Tuning a minibinder against a Yersinia tail fiber assembly protein

The starting design is a 76-residue helical minibinder that rests its first and fourth helices against a tail fiber assembly protein from Yersinia. Every structure and binding outcome here comes from computation, not from measurement.

Target sequence: MLIRPVSDNGEWTSPEDIEITKESLIAAANAEKTSLMSHESDMNGALSDEIEGLEDNNDAVPDKLRTDLKAWKQYRVKVKNVDVSLAPDIEWSVAPA

Starting design: SLSYKEAIRYLIQIAVRIMAIKVETPEQAEKLEELKEIADGDISKGTEEKLENIFKAFPDLGGILDAIKKLFKKLS

Computed backbone of the complex, before any changes:
Amino acid sequence: MLIRPVSDNGEWTSPEDIEITKESLIAAANAEKTSLMSHESDMNGALSDEIEGLEDNNDAVPDKLRTDLKAWKQYRVKVKNVDVSLAPDIEWSVAPA
Amino acid sequence: SLSYKEAIRYLIQIAVRIMAIKVETPEQAEKLEELKEIADGDISKGTEEKLENIFKAFPDLGGILDAIKKLFKKLS
């Protein structure tokens, strides 16, 4: 990797700017991870509460609710394990539909 | 190596994905669509002003906007 100034068109990053830029990319990736975890937690909680409510009333629980909850729990594990220090080379799991 | 324009685009793309999770209002949906267009387009000096206006609808992302603005100073 060549480390040198290149003017005006944004085609280079100085050694000092490489470190600052990397820190910014990691911070942004961490914000995305946090947002995904919060969203997963909301979906997991809502699905768990709905299933529990049906069971407490002795109502049938649709299979889709159980399948969706399982998918969101699996998604939680995958997102939790994302290493944001790898930014910008991060592979995000696809959230359940 | 990562250029300043590529770093800006990456940060914009992250912001698009976070905004998609957080969008709640029609105004936010409009701003999200504007940001998607910027993410796909040419990044220029006029882009920064548009980004400041867009990010007003999503104040939690101020840190990402600050990082983008710092990188724009390197382009000028």

Along binder helix 1, Tyr4 lies against target Trp12 and Thr13 and hydrogen-bonds to Asp17. Binder Tyr10, Leu11, Ile14, Ile18 and Ile21 cover target Pro88 and a helical stretch from Leu25 to His39, while binder Arg17 forms a salt bridge with target Glu32. From helix 4, Ile64 meets target Ala28 and Lys74 pairs with target Asp17. Near the binder's N-terminus, Leu2 makes a backbone hydrogen bond to target Thr13. Each trial mutates the binder and compares it with the parent, the best design so far.

Trial 1. Is the Y4Q, I21T, A67Q variant predicted to be the better binder?

Result: No, predicted far worse. The variant cannot be placed reliably on the target. Binder Tyr4 and Ile21 hold opposite ends of the interface, so making both smaller and more polar may loosen both ends at once. Binder Ala67 only grazes target Ser24, but no mutation can be singled out.

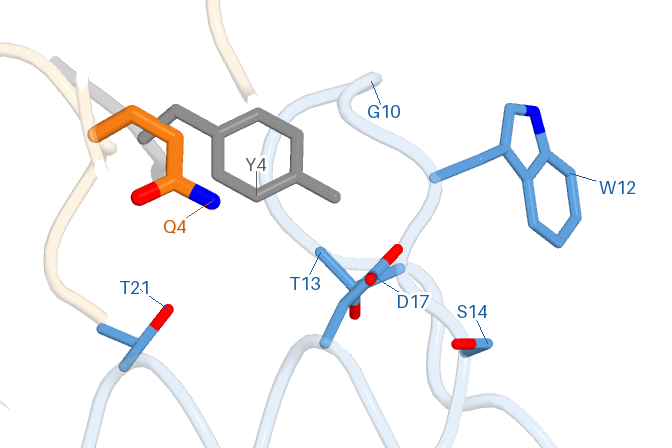
Y4Q near target Trp12, Thr13 and Asp17, with the old side chain gray, the new one orange and target residues blue. Each close-up shows one of several predicted models, with close polar atoms joined by dashes; the text goes by what most predictions agree on, which may be fewer bonds.

Trial 2. Does the I21L variant bind more tightly than the parent in the model?

Result: Yes, more tightly, and it becomes the parent. Binder Leu21 meets the same target residues as isoleucine: Ser35, Leu36 and His39. Leucine branches farther from the backbone and favors helices, which may improve the fit. At the other end, binder Tyr4 gains a hydrogen bond to the backbone of target Ser14.

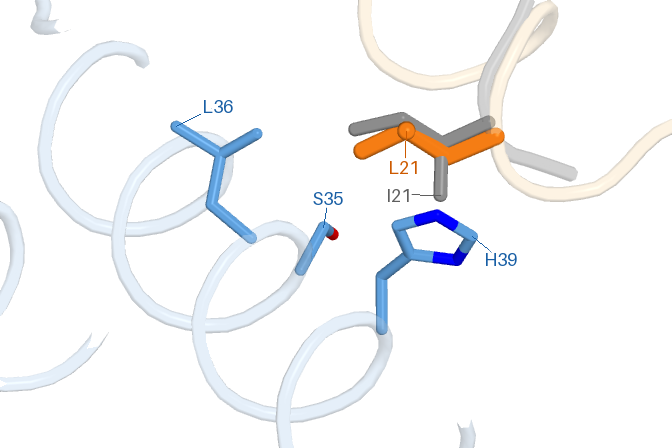
I21L beside target Ser35, Leu36 and His39.

Trial 3. Can the E6K variant out-bind the parent?

Result: No, it is predicted to fall short. Binder Glu6 brushes target Val6, Ser7 and Trp12, whereas lysine finds no lasting partner. Binder Leu71 gains contact with target Thr21, but the hydrogen bonds from binder Leu2 and Tyr4 to target Thr13 and Ser14 disappear. Glutamate may help position the binder's N-terminal end.

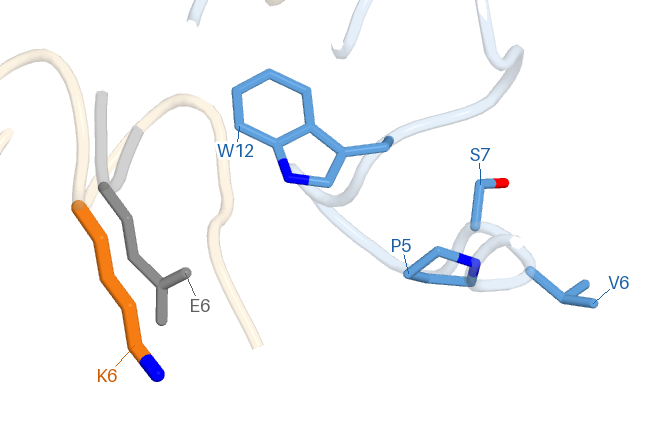
E6K near target Val6, Ser7 and Trp12.

Trial 4. Is the K74R variant expected to bind more tightly than the parent?

Result: No; predicted binding is weaker. Arginine keeps the salt bridge to target Asp17, but binder Tyr4 comes away from target Trp12 and Thr13, and binder Leu2 loses its hydrogen bond. Tyr4 also binds target Asp17, so the larger arginine may disturb it in this parent.

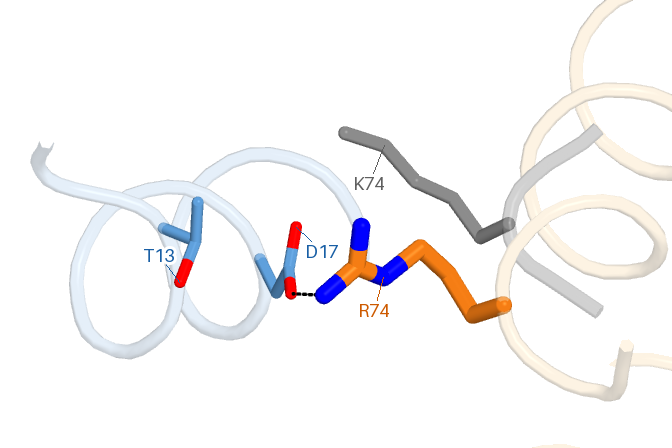
K74R with target Thr13 and Asp17.

Trial 5. True or false: the G63V variant would outperform the parent.

Result: False, it is predicted to underperform. Valine reaches lightly toward target Ala27 and Ala31, where glycine has no regular contact, and other binder residues gain contacts with target Ser24 and Ala31. However, the hydrogen bonds to target Thr13 and Ser14 go, as does binder Arg17's packing against target Glu32. Here the losses apparently outweigh the gains.

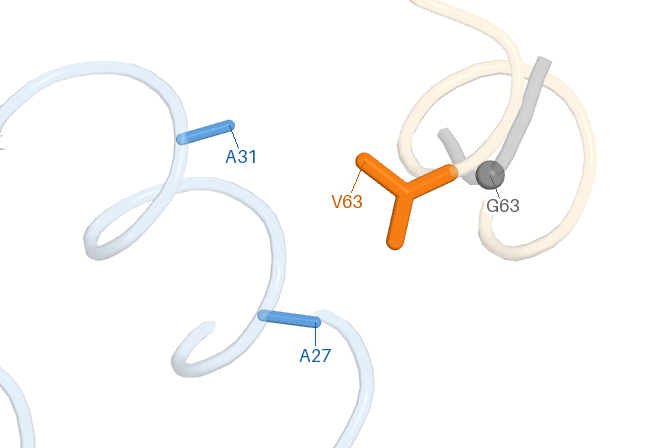
G63V facing target Ala27 and Ala31.

Trial 6. Is the E6K, L11T, L21F variant expected to keep, gain or lose binding?

Result: Likely to lose a great deal. No dependable arrangement of the complex emerges. E6K is already unfavorable alone; in addition, threonine offers target Leu25 less nonpolar surface, and phenylalanine may be too bulky beside target Leu36 and His39. Their separate effects are unknown.

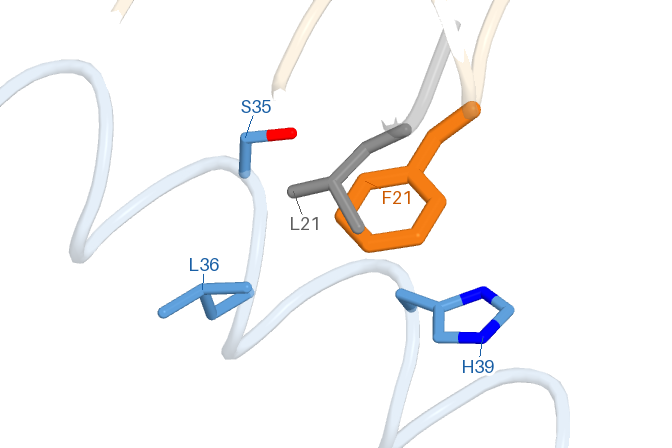
L21F with target Ser35, Leu36 and His39.

Trial 7. Is the E49P variant predicted to be the better binder?

Result: No, predicted comparable, so the parent stays. Position 49 lies in binder helix 3, and neither side chain engages the target. Proline often disrupts helices but seems tolerated here.

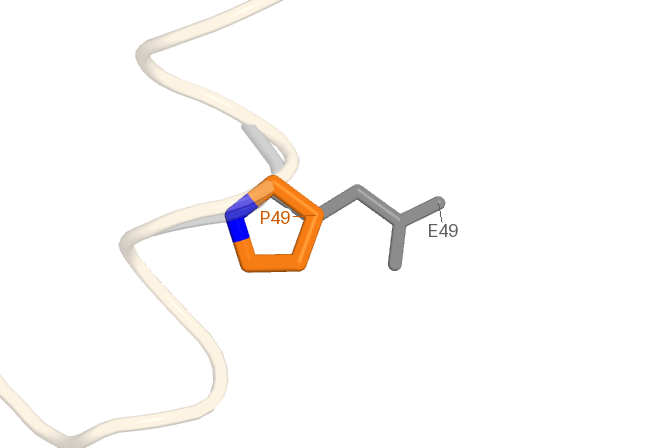
E49P, with no target residue near enough to draw.

Trial 8. Does the Y4H variant bind more tightly than the parent in the model?

Result: No, less tightly. Binder Tyr4 spans target Glu11, Trp12, Thr13 and Asp17 and hydrogen-bonds to Glu11, Ser14 and Asp17. Histidine holds only target Trp12, through packing and a hydrogen bond to its backbone. The binder moves, and its Leu2 and Lys74 also lose contacts. The smaller polar ring seems unable to sustain tyrosine's network.

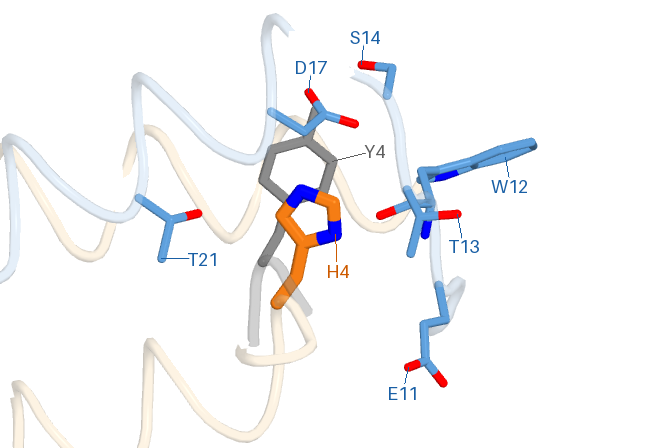
Y4H among target Glu11, Trp12, Thr13, Ser14 and Asp17.

Trial 9. Can the Y4L, I64V, K74R variant out-bind the parent?

Result: Yes, it is predicted to, and all three mutations carry forward. Binder Leu4 retains only contact with target Asp17, and Val64 leaves target Ala28 to skim Ala31. Binder Arg74 keeps the Asp17 salt bridge and also lies against target Ile20.

The binder settles into a new position. Its Leu2 trades the hydrogen bond to target Thr13 for nonpolar contact with Leu25 and Pro88, and its Tyr10 hydrogen-bonds to the Pro88 backbone, although its Arg17 loses packing against target Glu32. K74R alone is unfavorable, so its effect may depend on its neighbors, but no one mutation can take the credit.

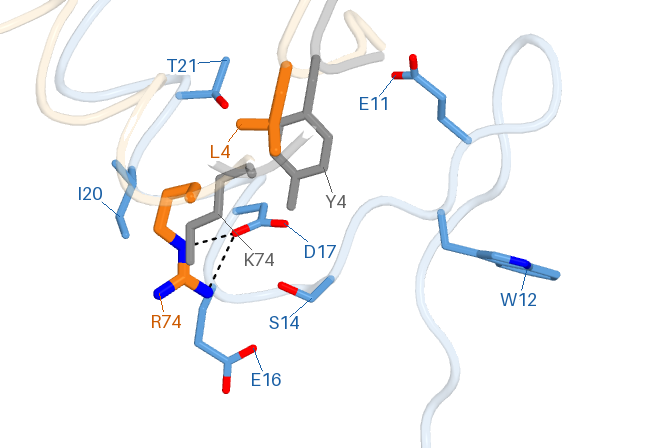
Y4L and K74R around target Trp12, Asp17 and Ile20.

Trial 10. Is the E30A variant expected to bind more tightly than the parent?

Result: No, predicted binding is essentially unchanged, and the mutation is not kept. Position 30, in binder helix 2, stays clear of the target with either residue, so removing its charge probably matters little.

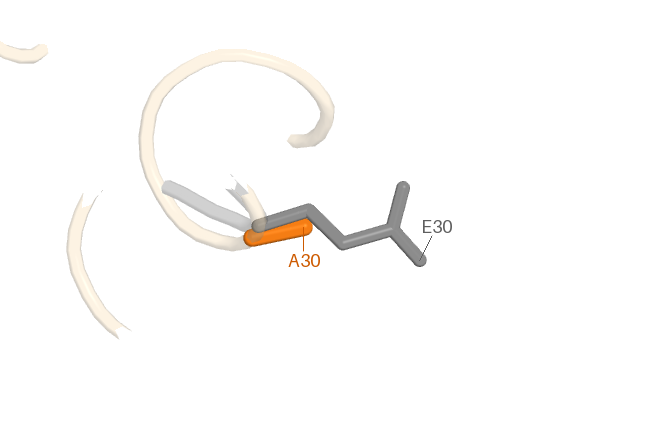
E30A, with no target residue in drawing range.

Trial 11. True or false: the L4N, E6A, L71I variant would outperform the parent.

Result: False, it is predicted to underperform badly. Binder Asn4 contacts target Trp12 instead of Asp17, and Ala6 drops glutamate's hydrogen bond to target Asn9. Binder Leu71 covers target Ile20, Thr21 and Ser24, but isoleucine only grazes Thr21. The binder is displaced: its Arg74 gains a hydrogen bond to target Thr21, while its Tyr10 loses the bond to Pro88 and its Leu11 leaves Ser24 and Ala28. Thinner central packing is a plausible cause.

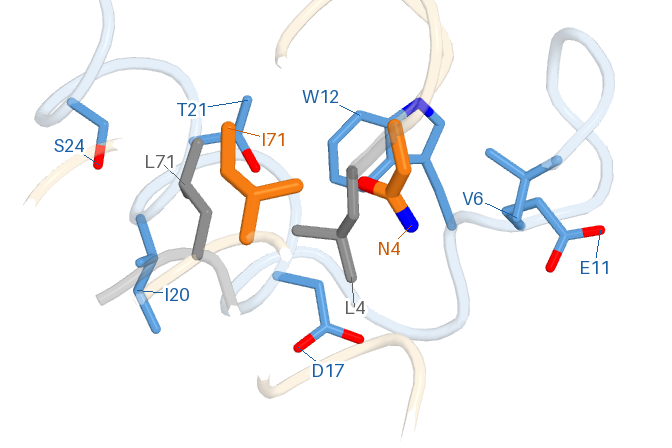
L4N and L71I near target Trp12, Asp17, Ile20, Thr21 and Ser24.

Trial 12. Is the L11F variant expected to keep, gain or lose binding?

Result: Likely to lose heavily. Binder Leu11 nestles against target Ser24, Leu25 and Ala28; with phenylalanine, the model finds no trustworthy binding position. Small target residues let a helix approach closely, probably leaving too little room for a rigid ring.

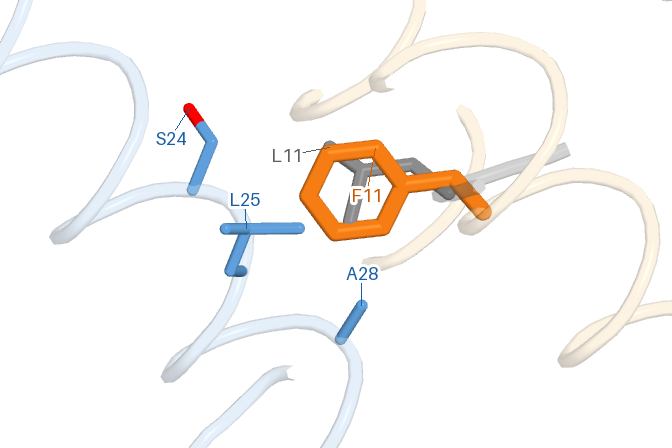
L11F against target Ser24, Leu25 and Ala28.

Trial 13. Is the E6M variant predicted to be the better binder?

Result: No, predicted worse. Methionine removes a like charge near target Asp8, but also the hydrogen bond to target Asn9. Binder Leu2 leaves target Leu25 and Pro88, and binder Leu4 leaves Asp17. As with E6K, replacing glutamate seems to unsettle the binder's N-terminal end.

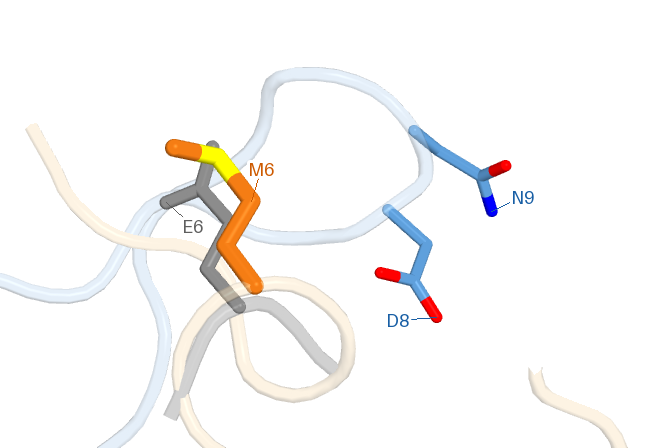
E6M near target Asp8 and Asn9.

Trial 14. Does the A20K, G63V, A67K variant bind more tightly than the parent in the model?

Result: Yes, more tightly, making it the new parent. Binder Lys67 gives up alanine's backbone hydrogen bond to target Ser24, but lies along Ser24 and Ala27 and forms a salt bridge with Glu23. Binder Lys70 joins in, pairing with Glu23 and resting on target Ile20, while binder Ile14 loses contact with target Glu32. Binder Lys20 and Val63 make no consistent contacts, so the new charge pairs are the likeliest explanation, though A67K is not tested alone.

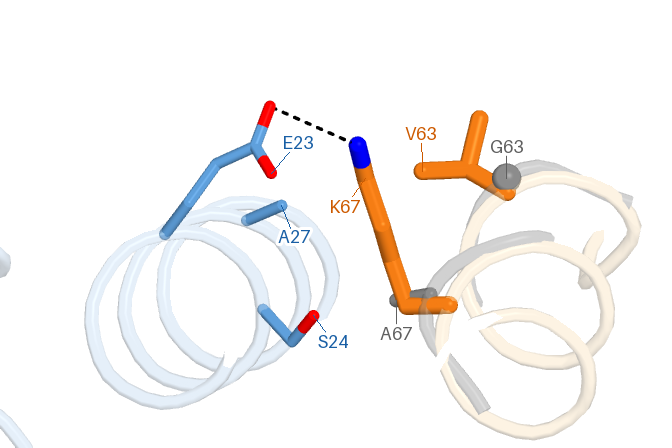
A67K and G63V by target Glu23, Ser24 and Ala27.

Trial 15. Can the L4R, K67F, R74A variant out-bind the parent?

Result: No, it is predicted to fall far short. Binder Arg4 gains a salt bridge to target Asp17, contact with Trp12 and a backbone hydrogen bond with Gly10. Yet binder Phe67 lies against target Glu23 without pairing with its charge, and Ala74 gives up both the Asp17 salt bridge and Ile20. The new bridge apparently cannot make up for the losses on helix 4.

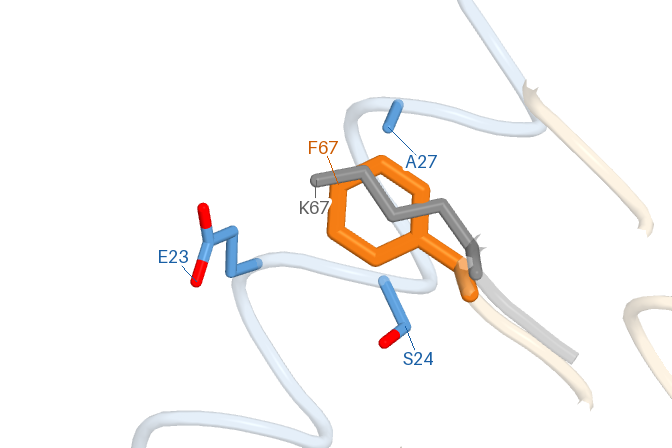
K67F over target Glu23, Ser24 and Ala27.

Trial 16. Is the I14R, R17F, R74Q variant expected to bind more tightly than the parent?

Result: No; predicted binding is much weaker, with no convincing placement on the target. The mutations put a long charged side chain where binder Ile14 meets target Ala28, and remove the positive partners of target Glu32 and Asp17. Any of these could be responsible.

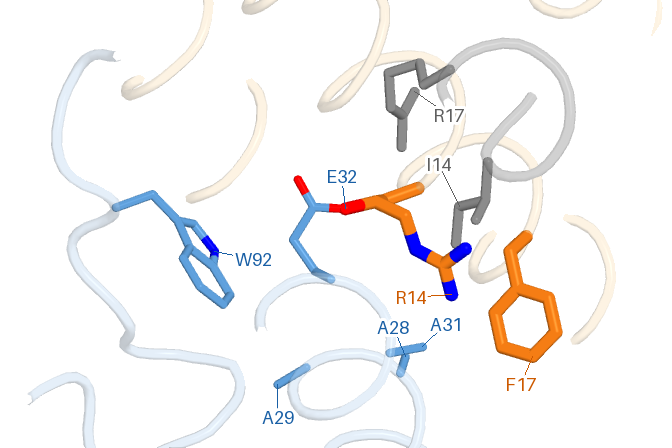
I14R and R17F near target Ala28, Ala31, Glu32 and Trp92.

Trial 17. True or false: the R17N, I18R, R74H variant would outperform the parent.

Result: False, it is predicted to do far worse. The model cannot settle on a complex. Asparagine and mostly neutral histidine are poor substitutes for the arginines that pair with target Glu32 and Asp17. Binder Arg18 could in principle reach Glu32, but it replaces an isoleucine fitted against target Ala31, Glu32 and Ser35. The individual costs remain unresolved.

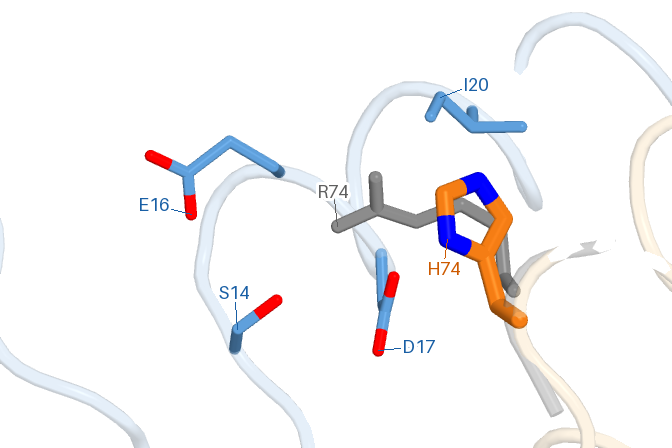
R74H, laid onto the parent's pose, near target Glu16, Asp17 and Ile20.

Trial 18. Is the L2Q, K70R, R74K variant expected to keep, gain or lose binding?

Result: Likely to lose substantially. Salt bridges survive: binder Arg70 pairs with target Glu23, and Lys74 with both Glu16 and Asp17. However, binder positions 70, 71 and 74 all leave target Ile20, and Gln2 abandons target Leu25 and Pro88 for a glancing contact with Glu11. Binder Leu4 and Leu11 also lose contacts. This suggests that charge pairing cannot replace nonpolar packing.

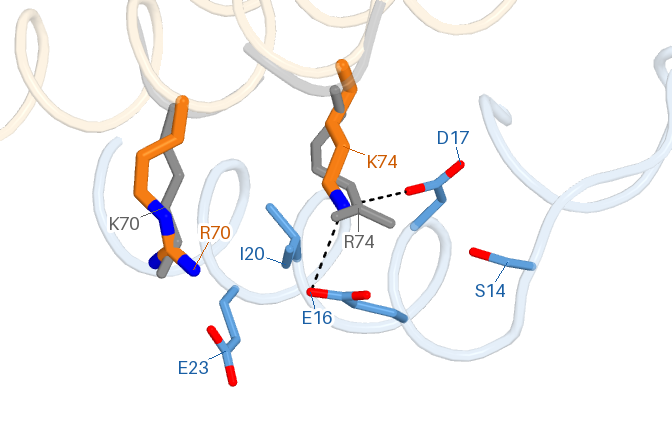
R74K and K70R near target Glu16, Asp17, Ile20 and Glu23.

The best design overall comes from trial 14 and carries Y4L, A20K, I21L, G63V, I64V, A67K and K74R. It is predicted to bind far better than the starting design, with a confidently modelled interface.

Final design: SLSLKEAIRYLIQIAVRIMKLKVETPEQAEKLEELKEIADGDISKGTEEKLENIFKAFPDLGVVLDKIKKLFKRLS

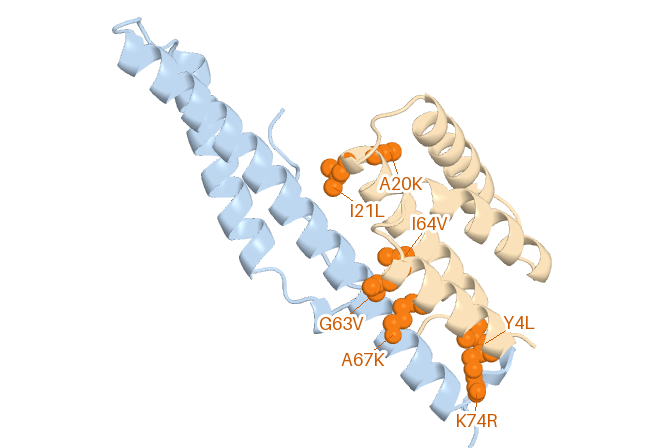
The final complex, with the target pale blue, the binder pale orange and the side chains that differ from the start as orange spheres.

For this target, the predictions favor a close-fitting nonpolar strip flanked by positive charges. On binder helix 1, that means Leu11, Ile14 and Ile18 along target Ser24 to Ser35, and leucine rather than isoleucine at position 21, against Leu36 and His39. Binder Leu2 and Tyr10 cover target Leu25 and Pro88, binder Leu71 covers Ile20, Thr21 and Ser24, and binder Leu4 rests against Asp17.

The target's acidic residues are met by long basic side chains: binder Arg17 for Glu32, Lys67 and Lys70 for Glu23, and Arg74 for Asp17. The last three also lie against neighboring target residues, and Arg74 is favored only in combination with other mutations.

The single-mutation predictions argue against phenylalanine at binder position 11, histidine at 4, and lysine or methionine in place of Glu6. With less certainty, the combined mutations warn against making the nonpolar strip polar, removing the salt bridges, or uncovering target Ile20.